A nanobody on an exposed strand of a kelch-motif protein

The target is a rab9 effector protein with kelch motifs-like, from the clam Mercenaria mercenaria; the sequence may be one domain of it. The binder is a nanobody, a single antibody domain. Both the structures and the outcomes below are computed, the outcomes resting on scores of predicted interfaces; nothing here has been measured.

Target: MEVKGQWPAARSFHTTTGVGKRVVVMGGRGQDNNHLADFHIFDTETKEWLQPNVSGDIPEARGQHSVAVVGDQLVLYGGSSEINQEIMICQKFHGDTYVLRLADVLKGKAEPVDTNGTGS
Starting nanobody: QVQLQESGGGLVQPGGSLRLSCAASGSISSYSIVGWYRQAPGKQRELVAAILRSGSTYYADSVKGRFTISRDNAKNTVYLQMNSLKPEDTAVYYCTAADRSLYFMYWGQGTQVTVSS

Residues are numbered sequentially along each chain as shown. The site sets a mixed chemical problem. The target's Ile87, Met88, Ile89 and Phe93 offer a nonpolar surface, with Phe13 a further aromatic patch, while Asn84, Gln91, Gln64 and the positively charged Arg29 ask for polar partners. In the starting model, the binder's framework residues Arg45 and Leu47 pair backbone to backbone with the target's Phe93 and Gln91. Binder residues Ile33, Leu52, Tyr58, Leu102, Tyr103 and Met105 supply side chains around that pairing. Each trial mutates the parent sequence, meaning the best design so far.

Trial 1. I33L + L102M is predicted to be tolerated, with no clear change, so the parent sequence stays. Binder Leu33 still packs against the target's Ile87 and Ile89, as Ile33 did. Met102 keeps the Leu102 contact with Met88 and adds Ile89, while binder Tyr37 loses its packing on Gln91. Both mutations exchange one nonpolar side chain for another, which probably explains the small effect.

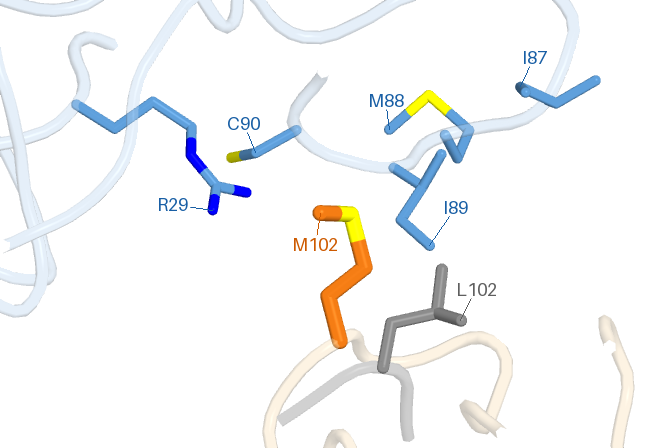
Binder mutation L102M near target residues Met88 and Ile89, with the old side chain in gray, the new one in orange and the target's residues in blue. Dashes in these pictures mark polar contacts in a single prediction; the text follows the consensus of the predictions, so the two can differ.

Trial 2. Y58T + Y103N is also predicted to be tolerated, scoring about level with the parent sequence, which is kept. Binder Tyr58 hydrogen-bonds to the target's Asn84 and Gln91 and packs on Asn84 and Ile87; Thr58 retains only the Ile87 contact. At 103, Tyr packs on Phe13, whereas Asn makes only marginal contact with Phe13 and Gln64. Binder Leu102 also loses Met88. These losses would suggest a cost, and the contacts do not explain why none appears.

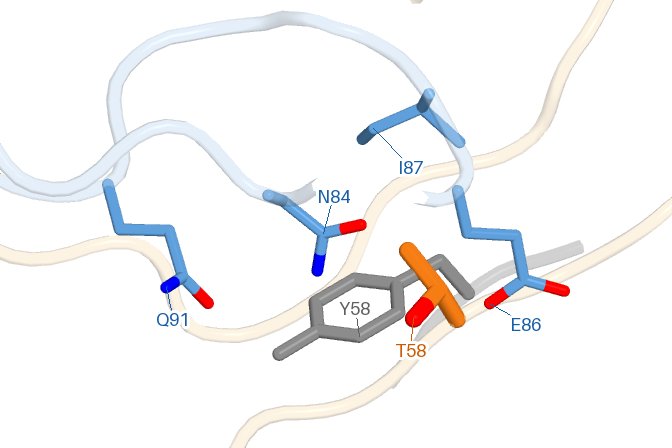
Binder mutation Y58T near target residues Asn84, Ile87 and Gln91.

Trial 3. Y58L + L102A is inferior by the score, and the parent sequence stays. Tyr58 again starts with its hydrogen bonds to the target's Asn84 and Gln91, and Leu102 with its packing on Met88. Neither replacement is placed reliably in the model, so no new contacts can be read. Leu58 cannot hydrogen-bond through its side chain and Ala102 is a smaller nonpolar group; either could contribute, but the pair does not separate them.

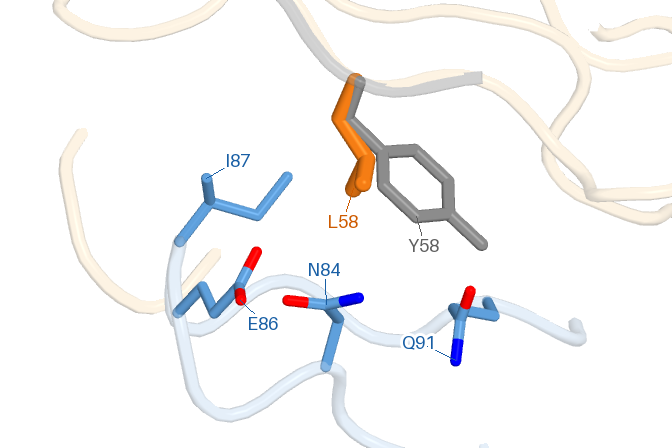
Binder mutation Y58L near target residues Asn84, Ile87 and Gln91.

Trial 4. F104R + M105Y is predicted to be advantageous and becomes the parent sequence. Neither Phe104 nor Arg104 has a steady target contact. Tyr105 keeps Met105's packing on the target's Ile89 and Phe93, and its side chain adds a hydrogen bond to the backbone of Cys90. Nearby, binder Arg100 gains a hydrogen bond to the backbone of Ile87 and packing on Met88, Leu47 gains Ile89, and Leu102 loses Met88. Tyrosine, both aromatic and polar, plausibly suits this mixed spot, though the gain belongs to the pair.

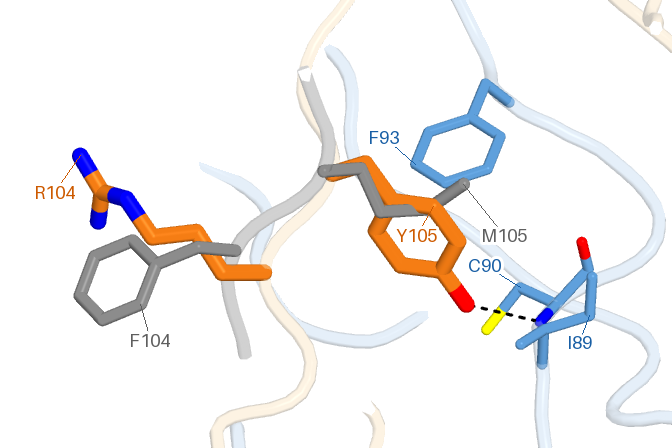
Binder mutations M105Y and F104R near target residues Ile89, Cys90 and Phe93.

Trial 5. I33T + R100K has a negative predicted effect, and the parent sequence is retained. Thr33 keeps packing on the target's Ile89 and exchanges its packing on Ile87 for a hydrogen bond to that residue's backbone. Lys100 loses everything Arg100 had: the hydrogen bond to the backbone of Ile87 and the packing on Met88 and Ile89. A more polar residue at 33 may suit the isoleucines less well, but the loss at 100 is an equally open explanation.

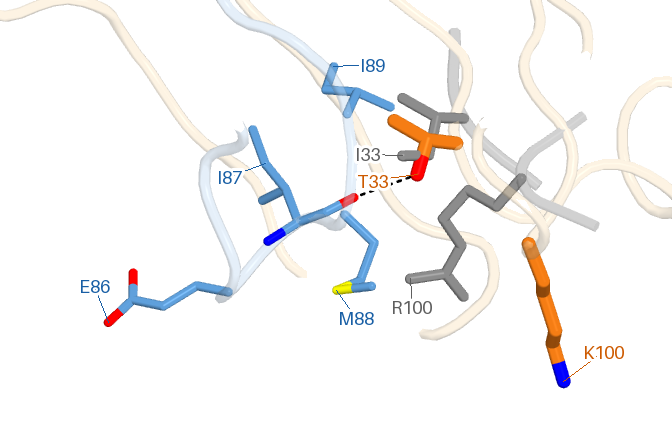
Binder mutations I33T and R100K near target residues Ile87, Met88 and Ile89.

Trial 6. Y58M + Y105W is predicted to be strongly damaging; the parent sequence stands. Before the change, binder Tyr58 packs on the target's Ile87 and hydrogen-bonds to Gln91, while Tyr105 packs on Ile89 and Phe93 and hydrogen-bonds to the backbone of Cys90. The model settles on no dependable position for either new side chain. Tryptophan is bulkier than tyrosine and may be hard to accommodate, but the two effects cannot be divided.

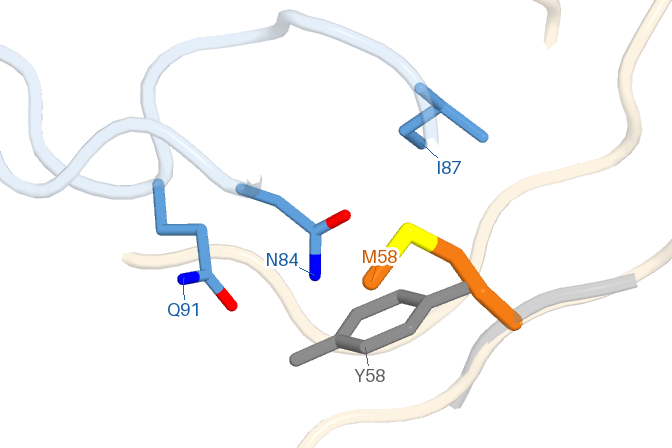
Binder mutation Y58M near target residues Asn84, Ile87 and Gln91.

Trial 7. A98G + Y103R is inferior by the score and is not carried forward. Ala98 has only a marginal contact with the target's Ile89, and Gly98 has none that is steady. Tyr103 packs on Phe13 and Arg29 and makes a backbone hydrogen bond to Gln64; Arg103 keeps only Phe13. Elsewhere, binder Leu47 loses Ile89 and Tyr105 loses its hydrogen bond to Cys90. Arg103 also sits close to the target's Arg29, and repulsion between these like charges is a likely contributor.

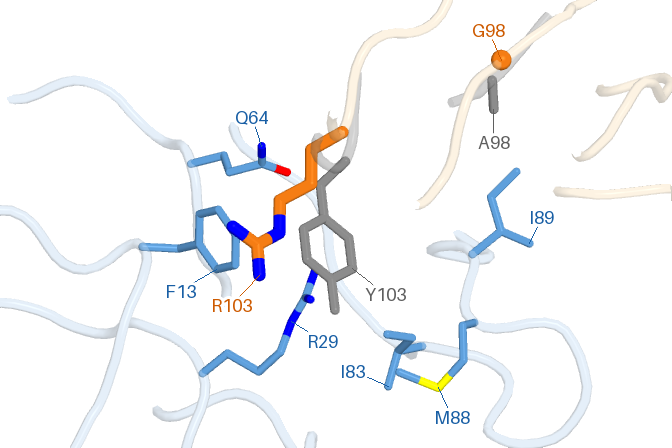
Binder mutations Y103R and A98G near target residues Phe13, Arg29, Gln64 and Ile89.

Trial 8. R100T + Y103S is superior by the score and replaces the parent sequence. Thr100 has only slight contact with the target's Ile87, Met88 and Ile89, well short of what Arg100 made. Ser103 keeps the packing on Phe13 and the backbone hydrogen bond to Gln64, and its side chain adds hydrogen bonds to Arg29 and Gln64. Binder Gln44 loses packing on His94. A small polar residue seems to suit the Arg29 and Gln64 corner, although the pair shares the credit.

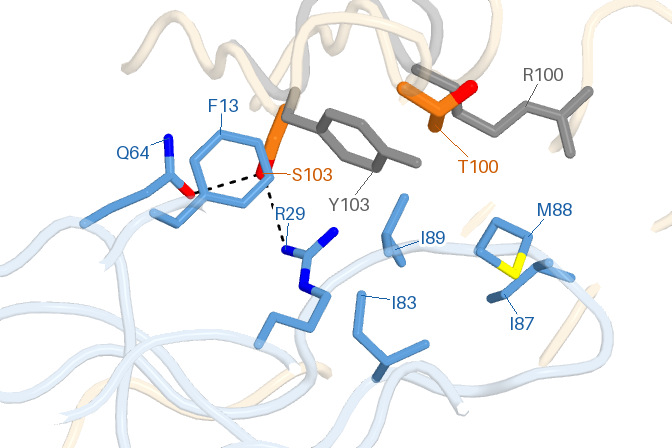
Binder mutations Y103S and R100T near target residues Phe13, Arg29, Gln64 and Met88.

Trial 9. With I33V + A98V the predicted effect is positive, and this pair enters the parent sequence. Val33 keeps the target's Ile89 but gives up Ile87. Val98 now packs on Ile89, where Ala98 had no steady contact. The larger nonpolar side chain at 98 may outweigh the trimming at 33, though the two were not tested apart.

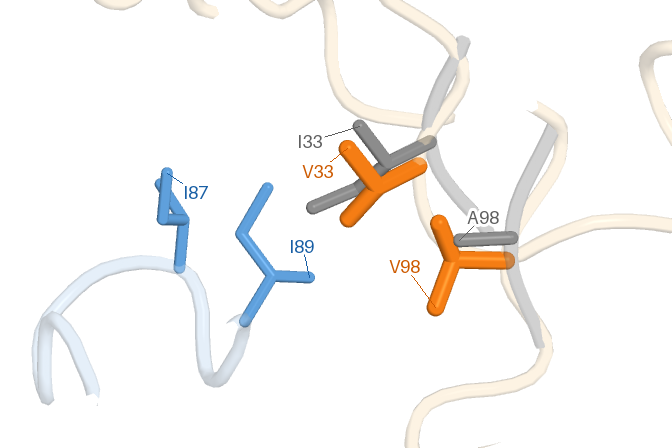
Binder mutations I33V and A98V near target residues Ile87 and Ile89.

Trial 10. S103F + Y105F is predicted to be severely damaging, and the parent sequence remains. Phe103 still packs on the target's Phe13 but loses every hydrogen bond Ser103 made to Arg29 and Gln64. Phe105 still packs on Ile89 and Phe93 but loses the hydrogen bond to the backbone of Cys90. Binder Tyr37 regains packing on Gln91. The nonpolar contacts survive, so the lost polar ones are the likelier cause, at one position or both.

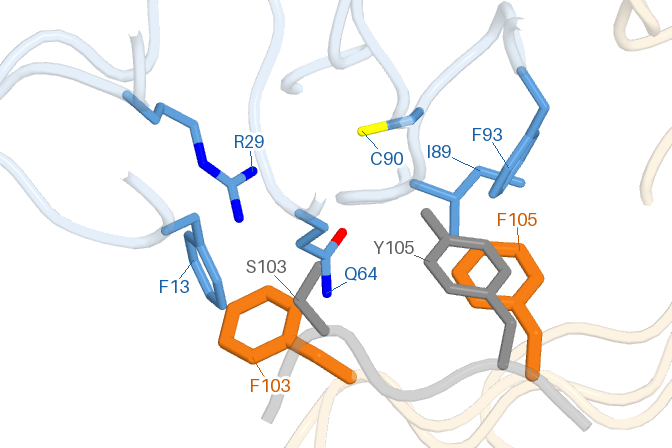
Binder mutations Y105F and S103F near target residues Phe13, Arg29, Gln64 and Cys90.

Trial 11. Y58S + Y105G is far inferior by the score, leaving the parent sequence in place. Tyr58 had packed on the target's Ile87 and hydrogen-bonded to Gln91; Tyr105 had held Ile89, Phe93 and the backbone of Cys90. Neither replacement has a trustworthy position in the model. Both remove an aromatic ring, and glycine leaves no side chain at all, which probably strips away much of the contact.

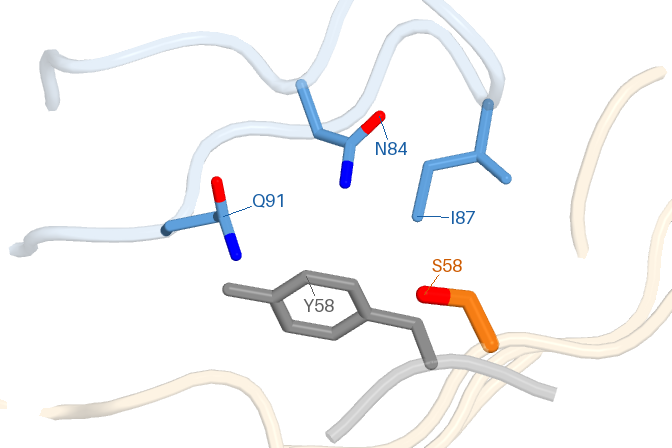
Binder mutation Y58S near target residues Asn84, Ile87 and Gln91.

Trial 12. L52I + V98L is predicted to be damaging, and the parent sequence is kept. Ile52 still packs on the target's Ile87, and Leu98 on Ile89. The differences lie around them: binder Tyr37 gains Ile89, but Leu47 loses it, Thr100 loses Met88, and Ser103 loses its hydrogen bond to Arg29. The direct contacts of the mutated residues do not explain the result.

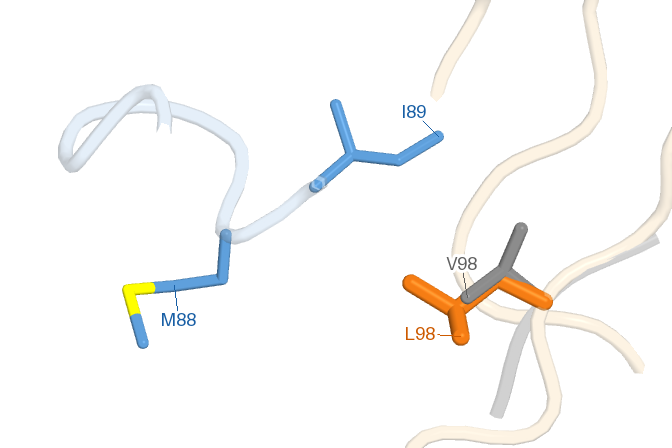
Binder mutation V98L near target residues Met88 and Ile89.

Trial 13. S32P + S103N scores as inferior, so the parent sequence holds. Residue 32 has no steady target contact before or after. Asn103 preserves Ser103's packing on the target's Phe13 and its hydrogen bonds to Arg29 and Gln64, and even adds packing on Gln64. The only listed loss is between binder Thr100 and Met88. The contacts give no adequate reason for the decline.

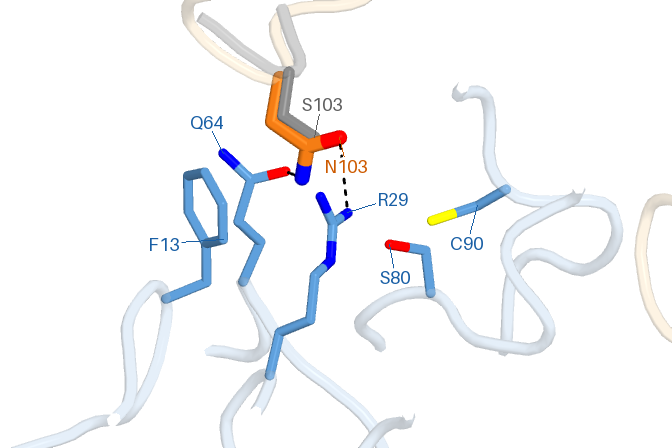
Binder mutation S103N near target residues Phe13, Arg29 and Gln64.

Trial 14. L52Y + S103V has a strongly negative predicted effect and is set aside. Tyr52 keeps packing on the target's Ile87 and gains hydrogen bonds to the backbones of Glu86 and Ile87. Val103 keeps Phe13 and the backbone hydrogen bond to Gln64, but loses the side-chain hydrogen bonds to Arg29 and Gln64. Binder Tyr37 gains Gln91, and Thr100 loses Met88. Nonpolar valine cannot replace serine's polar contacts, a plausible part of the cost.

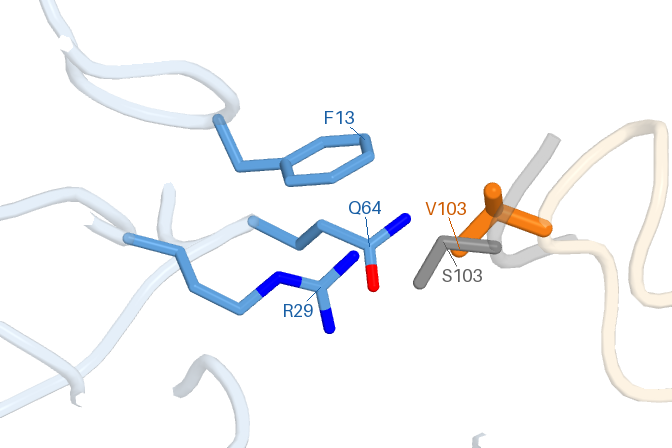
Binder mutation S103V near target residues Phe13, Arg29 and Gln64.

Trial 15. A50G + Y105R is predicted to be highly damaging; the parent sequence is unchanged. Ala50 made only marginal contact with the target's Ile87 and Ile89, whereas Tyr105 held Ile89, Phe93 and the backbone of Cys90. Neither new residue can be placed with assurance. A charged, non-aromatic arginine is probably a poor match for the nonpolar surface at 105.

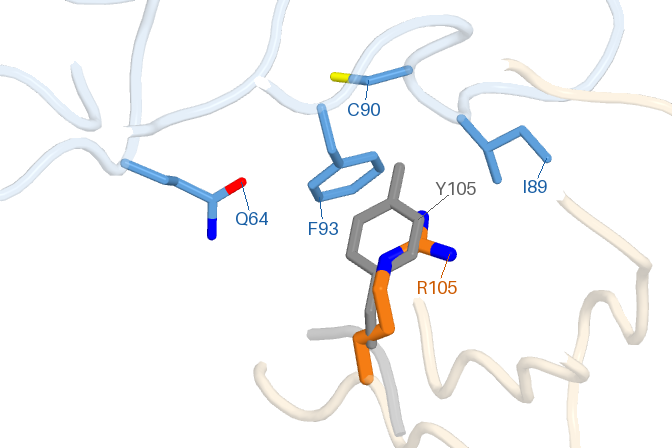
Binder mutation Y105R, laid onto the earlier design's pose, near target residues Ile89, Cys90 and Phe93.

Trial 16. L102I + Y105L is much inferior by the score, and the parent sequence stays. Leu102's marginal contacts with the target's Phe13 and Gln64 vanish with Ile102. Leu105 keeps Phe93 but loses Ile89 and the hydrogen bond to the backbone of Cys90. Binder Gln44 gains packing on His94, while Thr100 loses Met88 and Ser103 loses Phe13 and its hydrogen bond to Arg29. Leucine is nonpolar but lacks tyrosine's ring and hydroxyl, which may account for part of the drop.

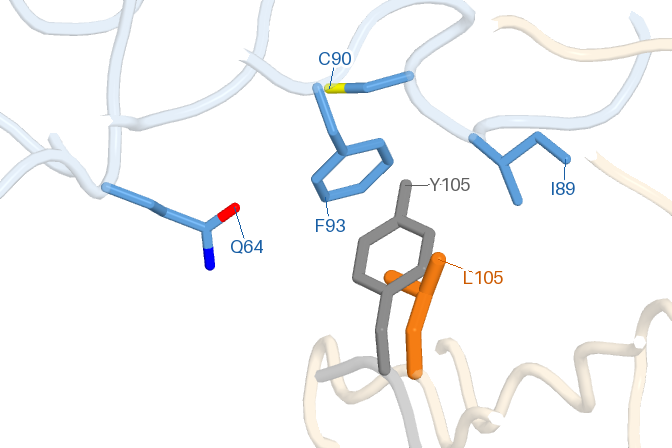
Binder mutation Y105L near target residues Ile89, Cys90 and Phe93.

Trial 17. L52F + Y105I is again predicted to be strongly damaging, and the parent sequence survives. Leu52 had packed on the target's Ile87, and Tyr105 had made its usual contacts with Ile89, Phe93 and Cys90. The model places neither Phe52 nor Ile105 reliably. Isoleucine, like leucine, offers neither ring nor hydroxyl, a likely handicap at 105, but Phe52 may also contribute.

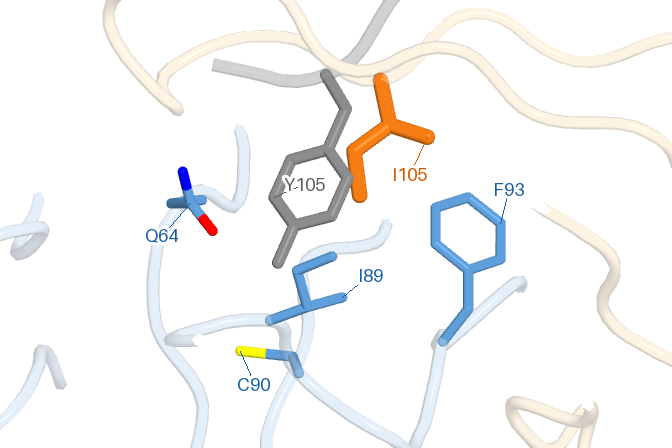
Binder mutation Y105I near target residues Ile89, Cys90 and Phe93.

Trial 18. L52R + T100S is inferior by the score and is not adopted. Arg52 keeps packing on the target's Ile87 and gains a hydrogen bond to the backbone of Glu86; Ser100 loses Thr100's packing on Met88. Binder Tyr58 gains contacts with Asn84 and Glu86, but Val98 loses Ile89 and Ser103 loses its side-chain hydrogen bonds to Arg29 and Gln64. These losses elsewhere may outweigh the local gains.

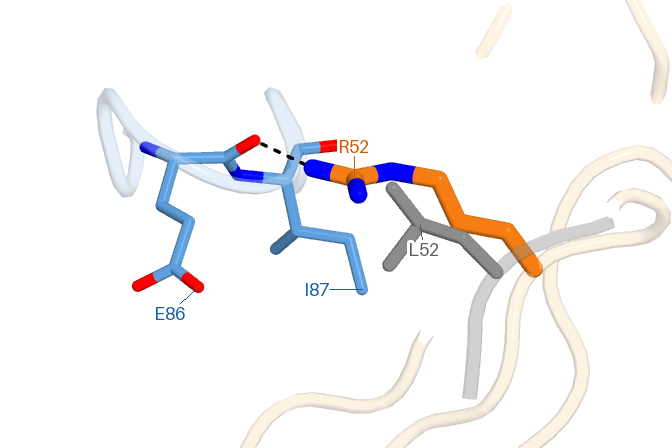
Binder mutation L52R near target residues Glu86 and Ile87.

The best design overall is the parent sequence set in Trial 9. It carries I33V, A98V, R100T, Y103S, F104R and M105Y, and is predicted to be far superior to the start, with moderate confidence in its interface.

Final nanobody: QVQLQESGGGLVQPGGSLRLSCAASGSISSYSVVGWYRQAPGKQRELVAAILRSGSTYYADSVKGRFTISRDNAKNTVYLQMNSLKPEDTAVYYCTAVDTSLSRYYWGQGTQVTVSS

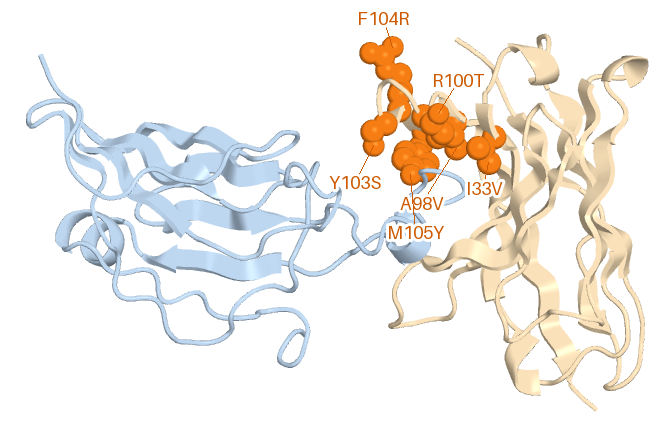
The whole final complex, target in pale blue and binder in pale orange, with the side chains that differ from the start shown as orange spheres.

What this target wants from a binder, so far as the predictions show, is a nonpolar core with polar contacts at well-chosen points. Position 105 gives the most consistent lesson: the predictions favor tyrosine, which packs on the target's Ile89 and Phe93 and hydrogen-bonds to the backbone of Cys90. Trp, Phe, Gly, Arg, Leu and Ile there all appear in strongly damaging pairs, each with a different partner mutation. At 103, they favor serine, facing Phe13, Arg29 and Gln64; Arg, Phe, Val and Asn replacing the residue then present fall in losing pairs, though Asn for Tyr was tolerated early on.

Around Ile87 and Ile89, the predictions favor nonpolar side chains: valine at 33 and 98, and leucine at 52. Isoleucine and leucine are also tolerated at 33, but leucine at 98 and every replacement tried at 52 belong to losing pairs. Tyrosine at 58 is the safer choice, since Leu, Met and Ser all fared badly in company, though Thr was tolerated. Threonine at 100 is preferred to Arg only as part of a winning pair, and its contact with Met88 is modest. Framework residues Tyr37, Gln44, Arg45, Leu47 and Trp107 contact the target throughout the final model but were never mutated, so keeping them is prudent rather than proven. The things to avoid are a positive charge near Arg29, the loss of tyrosine at 105, and the assumption that more local contacts must mean a better predicted binder.